# Mutating a minibinder against Mpet_1094

The target was the UPF0305 protein Mpet_1094 from Methanolacinia.

Target sequence: MKASELFEAIKDDLSTISEYISLMKCIHETNSKDSATQSSILVEYDYAAYREIMNEACPNPDIVIESDRVEEFREALNRYFDEYAPGETDLRCYVTNISLYLVFIAKKPLHPPGIDVPDLKVIKGEDGHYYCSRKGKIFDGEPTLCRYCVCRPI

Starting binder sequence: NEERRRAAERIEELIKELRELLEKRGYSLEDKMIFAEFQLQFVYYVMFYGDPKELKKFEKELLEKIESLKKR

Computed backbone of the complex, before any changes:
């Protein structure tokens, strides 16, 4: 599929959760009045991506994305939500579509660059590539969402 | 990583309890914002395999919030 096709589908899905988006906007406005925290950085990263999706043109719109890889990632996210947050439909829509944008269209990390907490550090290197301390770590021998992330291991 | 999995399960149960308490109280806009922020943090830490110590810190913050709401 073309990146522009995925981008429009992402935009359409995000348009269905306007009440949830209003809530994220309220959190963003509250955060702009307070000092940033590590949890604020996570929320602001997703909201910044949301604003890019809704207010900017699709980057590289004619690039071909493998449809099977998109569906594989979507299914992996669905399994996590089915297990840990069933019934959180708006949360699932928000996180899934922002993650699809970051991974396949924007080519940006799933975690914000600059985050630096124990066992999770994400940086942008001088070579222009992203690096993450979690990349390449194995959990219970199972594939993780990190396999889709653009980050390289530190 | 049985420790991480167990911590994630405890956090999920606490998030369910918090949601139920907020719903019983009418779920103000401020409550909705607090809950949504906790849910996003849970997704990022569970889905991206956070350190068990960070999960315990998150669990403690959830417990404190739940106990605060029960006192009202």
């Amino acid at each position: 599929m073309k990146a522009s096709e995925l981008f429009e589908a992402i935009k359409d899905d995000l348009s269905t959760i306007s009440e949830y988006i209003s809530l994220m906007k309220c959190i963003h406005e509250t955060n702009s009045k307070d000092s940033a925290t590590q949890s604020s950085i996570l929320v602001e990263y997703d909201y910044a991506a949301y604003r890019e999706i809704m207010n900017e043109a699709c980057p590289n719109p004619d690039i071909v994305i493998e449809s099977d890889r998109v569906e594989e990632f979507r299914e992996a996210l669905n399994r996590y939500f089915d297990e840990y947050a069933p019934g959180e439909t708006d949360l699932r829509c928000y996180v899934t579509n922002i993650s699809l944008y970051l991974v396949f269209i924007a080519k940006k990390p799933l975690h914000p660059p600059g985050i630096d907490v124990p066992d999770l550090k994400v940086i942008k290197g001088e070579d222009g590539h992203y690096y993450c301390s979690r990349k390449g770590k194995i959990f219970d021998g199972e594939p993780t969402l990190c396999r889709y992330c653009v980050c390289r291991p530190i | 990583n049985e420790e991480r999995r167990r911590a994630a399960e405890r956090i999920e149960e606490l998030i369910k309890e918090l949601r139920e308490l907020l719903e019983k109280r009418g779920y103000s806009l401020e409550d909705k914002m607090i809950f949504a922020e906790f849910q996003l943090q849970f997704v990022y830490y569970v889905m991206f395999y956070g350190d068990p110590k960070e999960l315990k810190k998150f669990e403690k913050e959830l417990l404190e919030k739940i106990e605060s709401l029960k006192k009202r």

All structures, and all judgments of whether a mutation helped or hurt binding, were computed rather than measured.

1. When N1Q and M33F were introduced into the starting binder, the predicted complex was far weaker. M33, in helix 2, had packed against target L23, C26 and I27, whereas N1 only grazed target D140. A rigid ring may fit that helical surface less well than flexible methionine, but the mutant could not be placed reliably and neither mutation was tested alone.

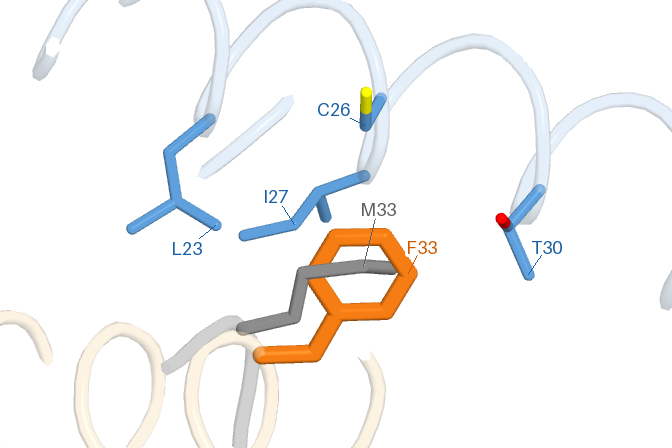
M33F, with the old side chain in gray, the new one in orange, and target L23, C26, I27 and T30 in blue. Here and below, any dashes link polar atoms that lie close in one sampled model; the text goes by what most predictions agree on, which may be fewer bonds.

2. A36I with Y44F, compared with the starting design, gave weaker predicted binding. A36 had rested against target L23, and Y44 had hydrogen-bonded to target D46. Isoleucine might crowd the first site and phenylalanine lacks the hydroxyl for the second, although no dependable model of the complex emerged to check either idea.

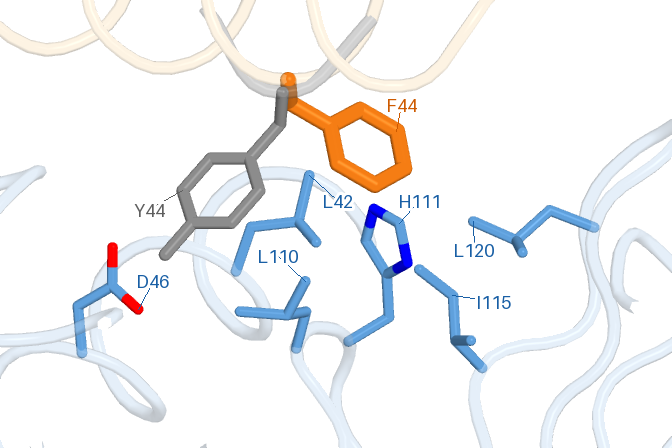
Y44F among target L42, D46, L110 and H111.

3. With R5K and F48V in place, the binder roughly matched the starting design in predicted binding. K5 formed a salt bridge with target E83, while the smaller V48 gave up packing on target L110 and H111 and scarcely reached L145. Gain and loss may have canceled, and neither mutation was kept.

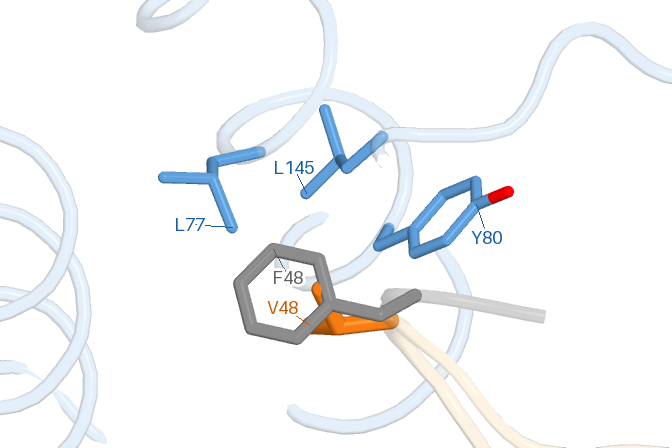
F48V near target L77, Y80 and L145, with the old binder superimposed on the new pose.

4. The variant carrying M33Q and F48L was predicted to lower affinity. Glutamine put a polar amide where methionine had met nonpolar target side chains, and leucine offered less surface to target L110, H111 and L145. Either could have cost packing, but the binding geometry was uncertain.

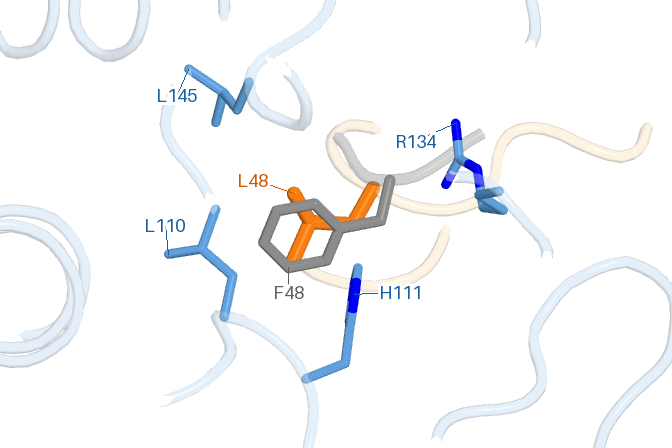
F48L beside target L110, H111, R134 and L145.

5. Once L40N, Y49K and D51E were made, the binder was expected to bind worse. L40 had lain against target M24, L91 and Y94, a hydrophobic patch probably ill suited to asparagine. Lysine replaced a ring next to the positive target R134, and glutamate preserved a negative charge that had been close to target D119. Without a trustworthy pose, these remained only possible causes.

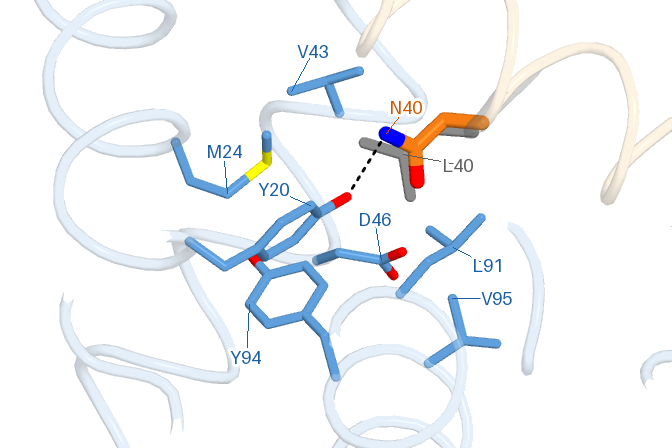
L40N amid target M24, V43, L91 and Y94.

6. Together, A8L, F42D and Y49I were unfavorable for predicted binding. F42 had packed against target Y84, which A8 lightly touched, and Y49 had contacted target R134 and F139. Losing both aromatic rings plausibly hurt, though this complex also could not be modelled with confidence.

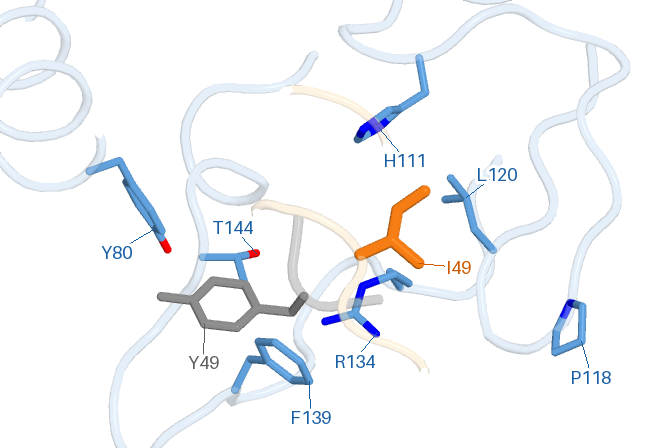
Y49I near target L120, R134 and F139.

7. When E12L and E54Q were introduced, the modelled complex was tighter. In helix 1, L12 kept the contact with target Y84, whose ring probably suits a nonpolar neighbor better than a carboxylate. In helix 3, Q54 only brushed target V117 and P118, where E54 had packed on P118. Their contributions were not separated, and both were carried forward.

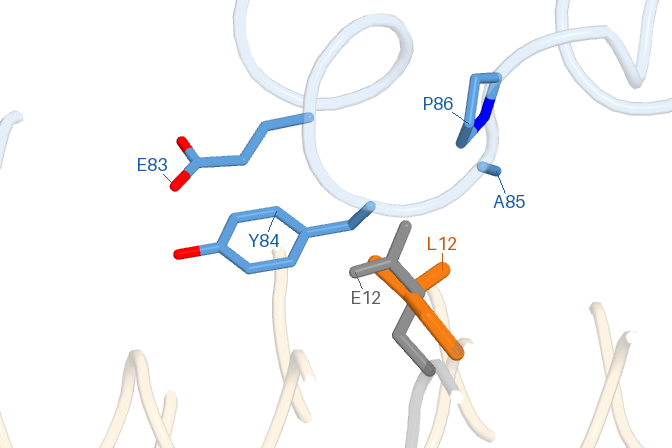
E12L beside target E83, Y84, A85 and P86.

8. N1R with Y49R, set against the best design so far, gave weaker predicted binding. Position 1 traded a backbone hydrogen bond to target E142 for packing on D140, and binder R4 lost its salt bridge to E142. R49 kept the backbone hydrogen bond to target R134, but its packing moved from target L120 and R134 to F139 and T144. The lost E142 interactions, or added positive charge near R134, may have been responsible.

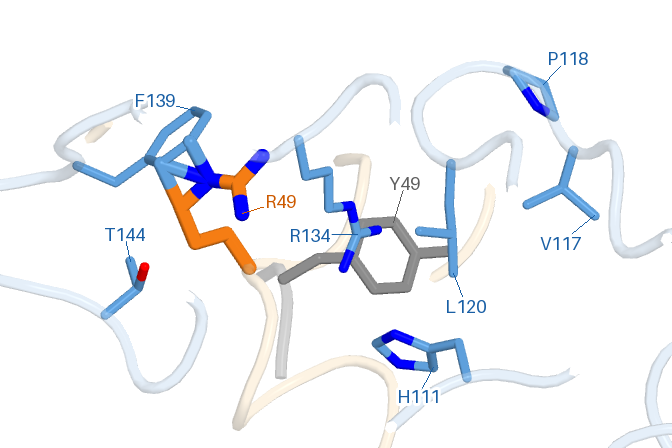
Y49R among target L120, R134, F139 and T144.

9. With G50D, D51P and P52L in place, the binder was predicted to outperform the best design so far. In the loop after helix 2, D50 hydrogen-bonded to target H111, where glycine had made no lasting contact. P51 removed a negative charge beside target D119 and packed against D119, L120 and R134. Position 52 still had no steady partner. The new bond and relief of repulsion are plausible explanations, and all three mutations were kept.

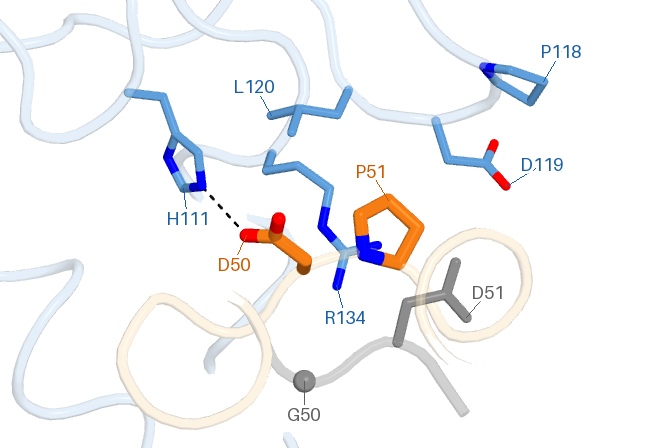
D51P and G50D with target H111, D119, L120 and R134.

10. The variant combining V43I and Y49H was predicted to enhance affinity. I43 packed against target F81 as valine had. H49 retained the backbone hydrogen bond to target R134, added a hydrogen bond to Y80, and packed against F139 and T144. A compact polar ring may suit this mixed surface, although the larger I43 could also have contributed. Both were retained.

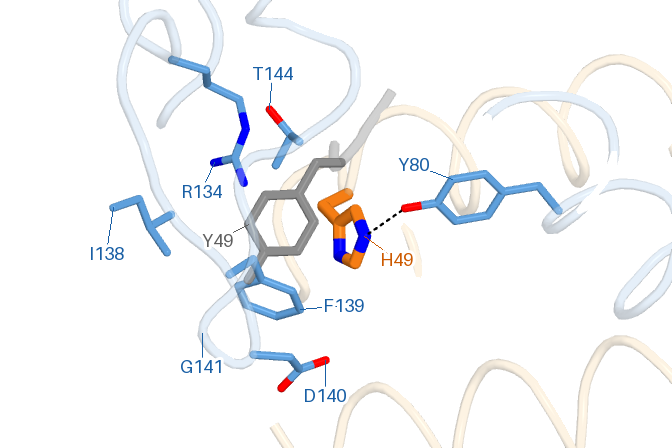
Y49H among target Y80, R134, F139 and T144.

11. Once E37K and F48T were made, the binder was expected to bind better. K37 lay against target I27 as glutamate had. T48 lost target L145 but kept L110 and H111, and hydrogen-bonded to H111, which the valine and leucine tried earlier could not do through their side chains. Elsewhere, binder Q39 regained a hydrogen bond to target E88, while H49 lost its bond to target Y80. The threonine hydroxyl may have helped, but it was not tested alone, and the pair was carried forward.

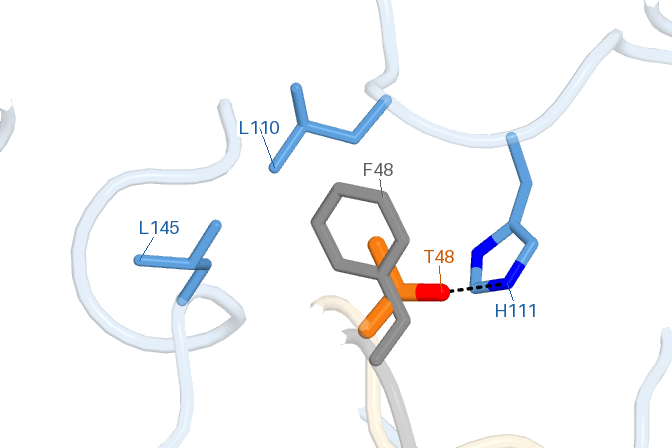
F48T beside target L110, H111 and L145.

12. The variant with K24A and Y44N was predicted to roughly preserve affinity. Position 24 lay outside the interface. N44 still touched target L42 but lost D46 and V95, including the hydrogen bond to D46. New packing of binder L40 on target Y94 and binder Q41 on target S39 may have compensated. The design was not adopted.

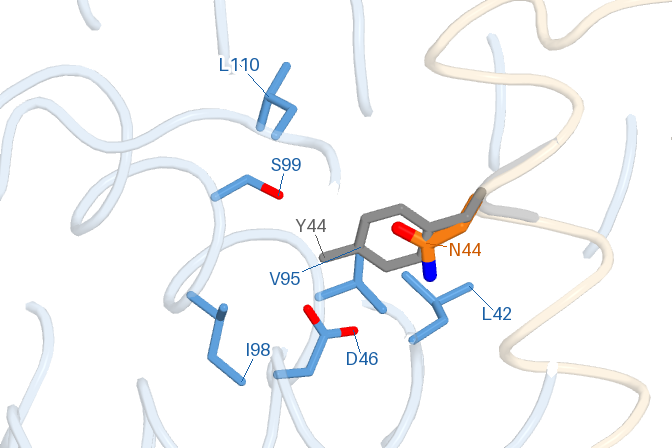
Y44N near target L42, D46 and V95.

13. Together, L12M and Y44N were unfavorable for predicted binding. M12 touched target E83 as well as Y84, and N44 hydrogen-bonded to target H111 in place of D46. Binder I43 and T48 lost their packing on target Y80 and L110, respectively. Since Y44N had been tolerated in the previous design, methionine at position 12, or the combination, was the likelier cause.

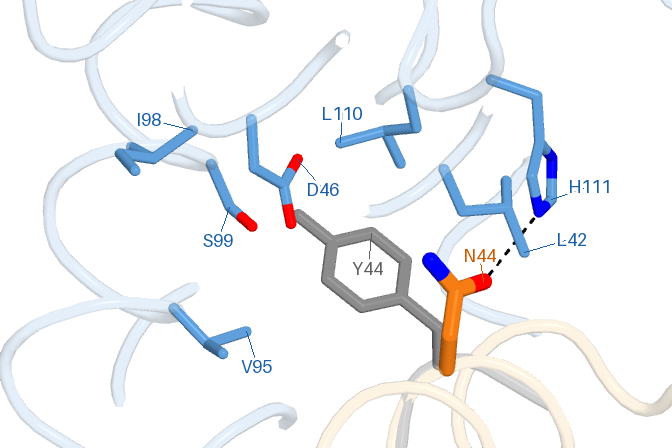
Y44N with target L42, D46, L110 and H111.

14. When N1S, K32R and K53S were introduced, the modelled complex was about as tight as before. S1 loosened the contact with target D140, R32 packed against target L23 as lysine had, and position 53 still only skimmed target P118. These exchanges seemed to matter little, and none was kept.

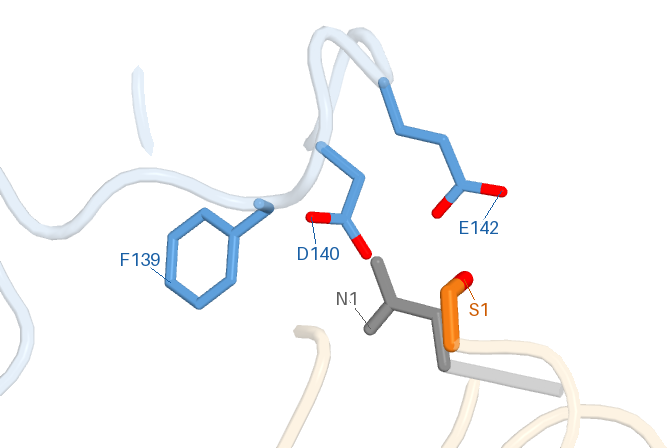
N1S near target F139, D140 and E142.

15. R5E with K32R was roughly equivalent in predicted binding to the best design so far. R5 had only grazed target Y84, and E5 found no stable partner, so the charge reversal apparently had little to disrupt. R32 again lay against target L23. The pair was set aside.

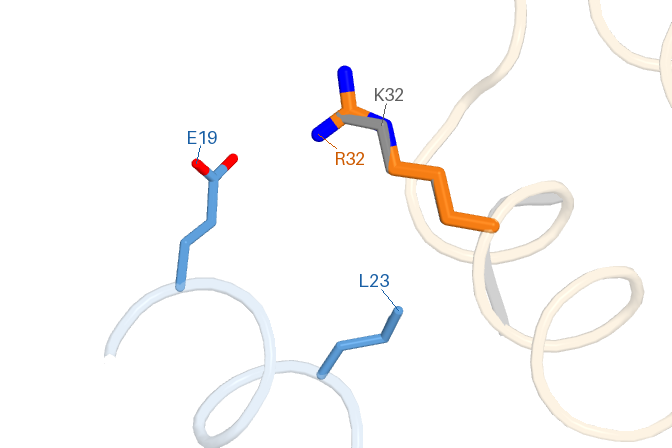
K32R beside target E19 and L23.

16. With F42W and Y44W in place, the binder was predicted to do about as well as the best design so far. W42 stayed against target Y84 and hydrogen-bonded to its backbone. W44 reached target L102 and L110, exchanging the hydrogen bond to D46 for one to the L110 backbone. Both sites accommodated larger rings, but the added contacts brought no clear gain and the mutations were not kept.

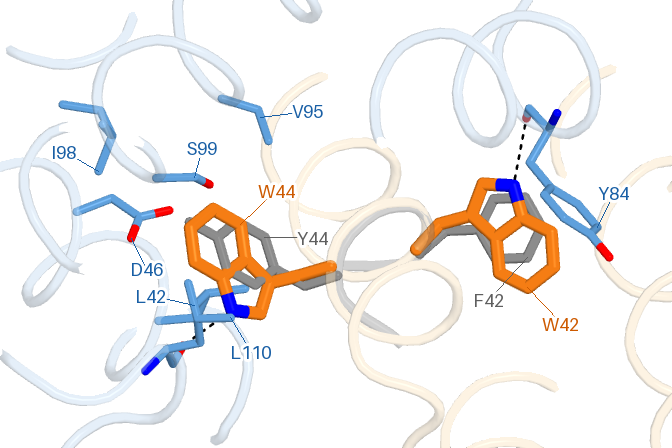
Y44W and F42W with target L42, D46, Y84, V95 and L110.

17. The variant carrying L12F and F42I was predicted to lower affinity sharply. F12 still packed against target Y84, but I42 no longer held any contact. Farther away, binder I43 lost target Y80, T48 lost target L110, and D50 lost its hydrogen bond to target H111. Alongside the designs containing F42D and F42W, this suggested that position 42 needs an aromatic ring, although L12F may have shared the blame.

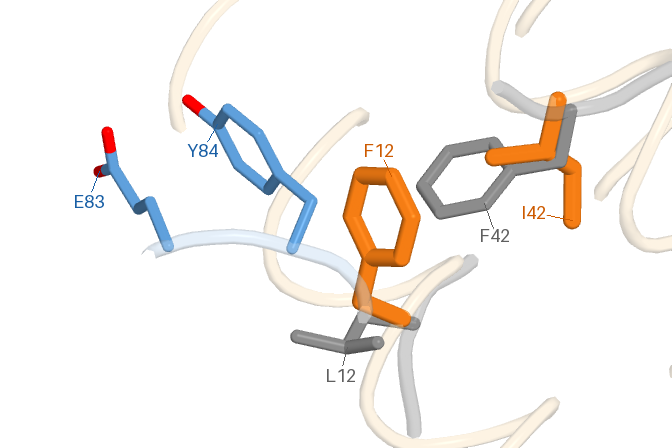
L12F and F42I beside target E83 and Y84.

The best design overall was design 11, which carried E12L, E37K, V43I, F48T, Y49H, G50D, D51P, P52L and E54Q. It was predicted to bind far better than the starting binder, and its interface was modelled with confidence.

Final binder sequence: NEERRRAAERILELIKELRELLEKRGYSLEDKMIFAKFQLQFIYYVMTHDPLKQLKKFEKELLEKIESLKKR

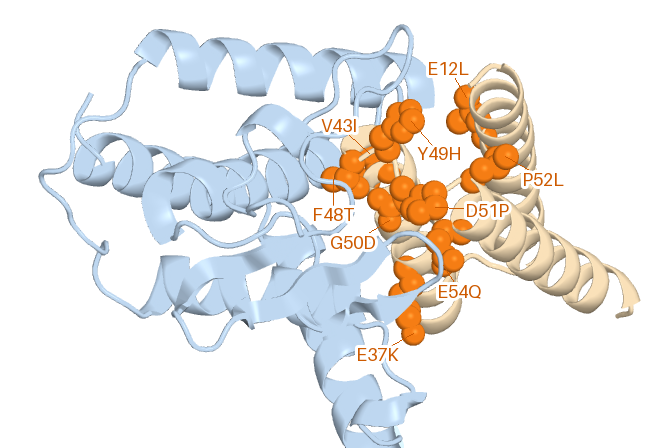
The final complex, with the target in pale blue, the binder in pale orange, and side chains that differ from the start as orange spheres.

The predictions favor a largely hydrophobic face on binder helix 2. M33 and a small A36 meet target L23, while L40, I43 and M47 cover the surface around target Y80, F81, L91 and V95. Target Y84 appears best served by leucine at binder position 12 and an aromatic ring at 42. Binder R19 and Q39 supply polar partners for target E88. Position 44 seems more permissive, though no design replacing its tyrosine improved.

At the end of helix 2 and in the following loop, the predictions favor compact hydrogen-bonding side chains: T48 and D50 toward target H111, and H49 by target R134 and F139, followed by uncharged P51 beside target D119. They argue against phenylalanine or glutamine at 33, asparagine at 40, a nonaromatic residue at 42, lysine, arginine or isoleucine at 49, and an acid at 51. Because every design changed at least two residues, each of these preferences is an inference from combinations.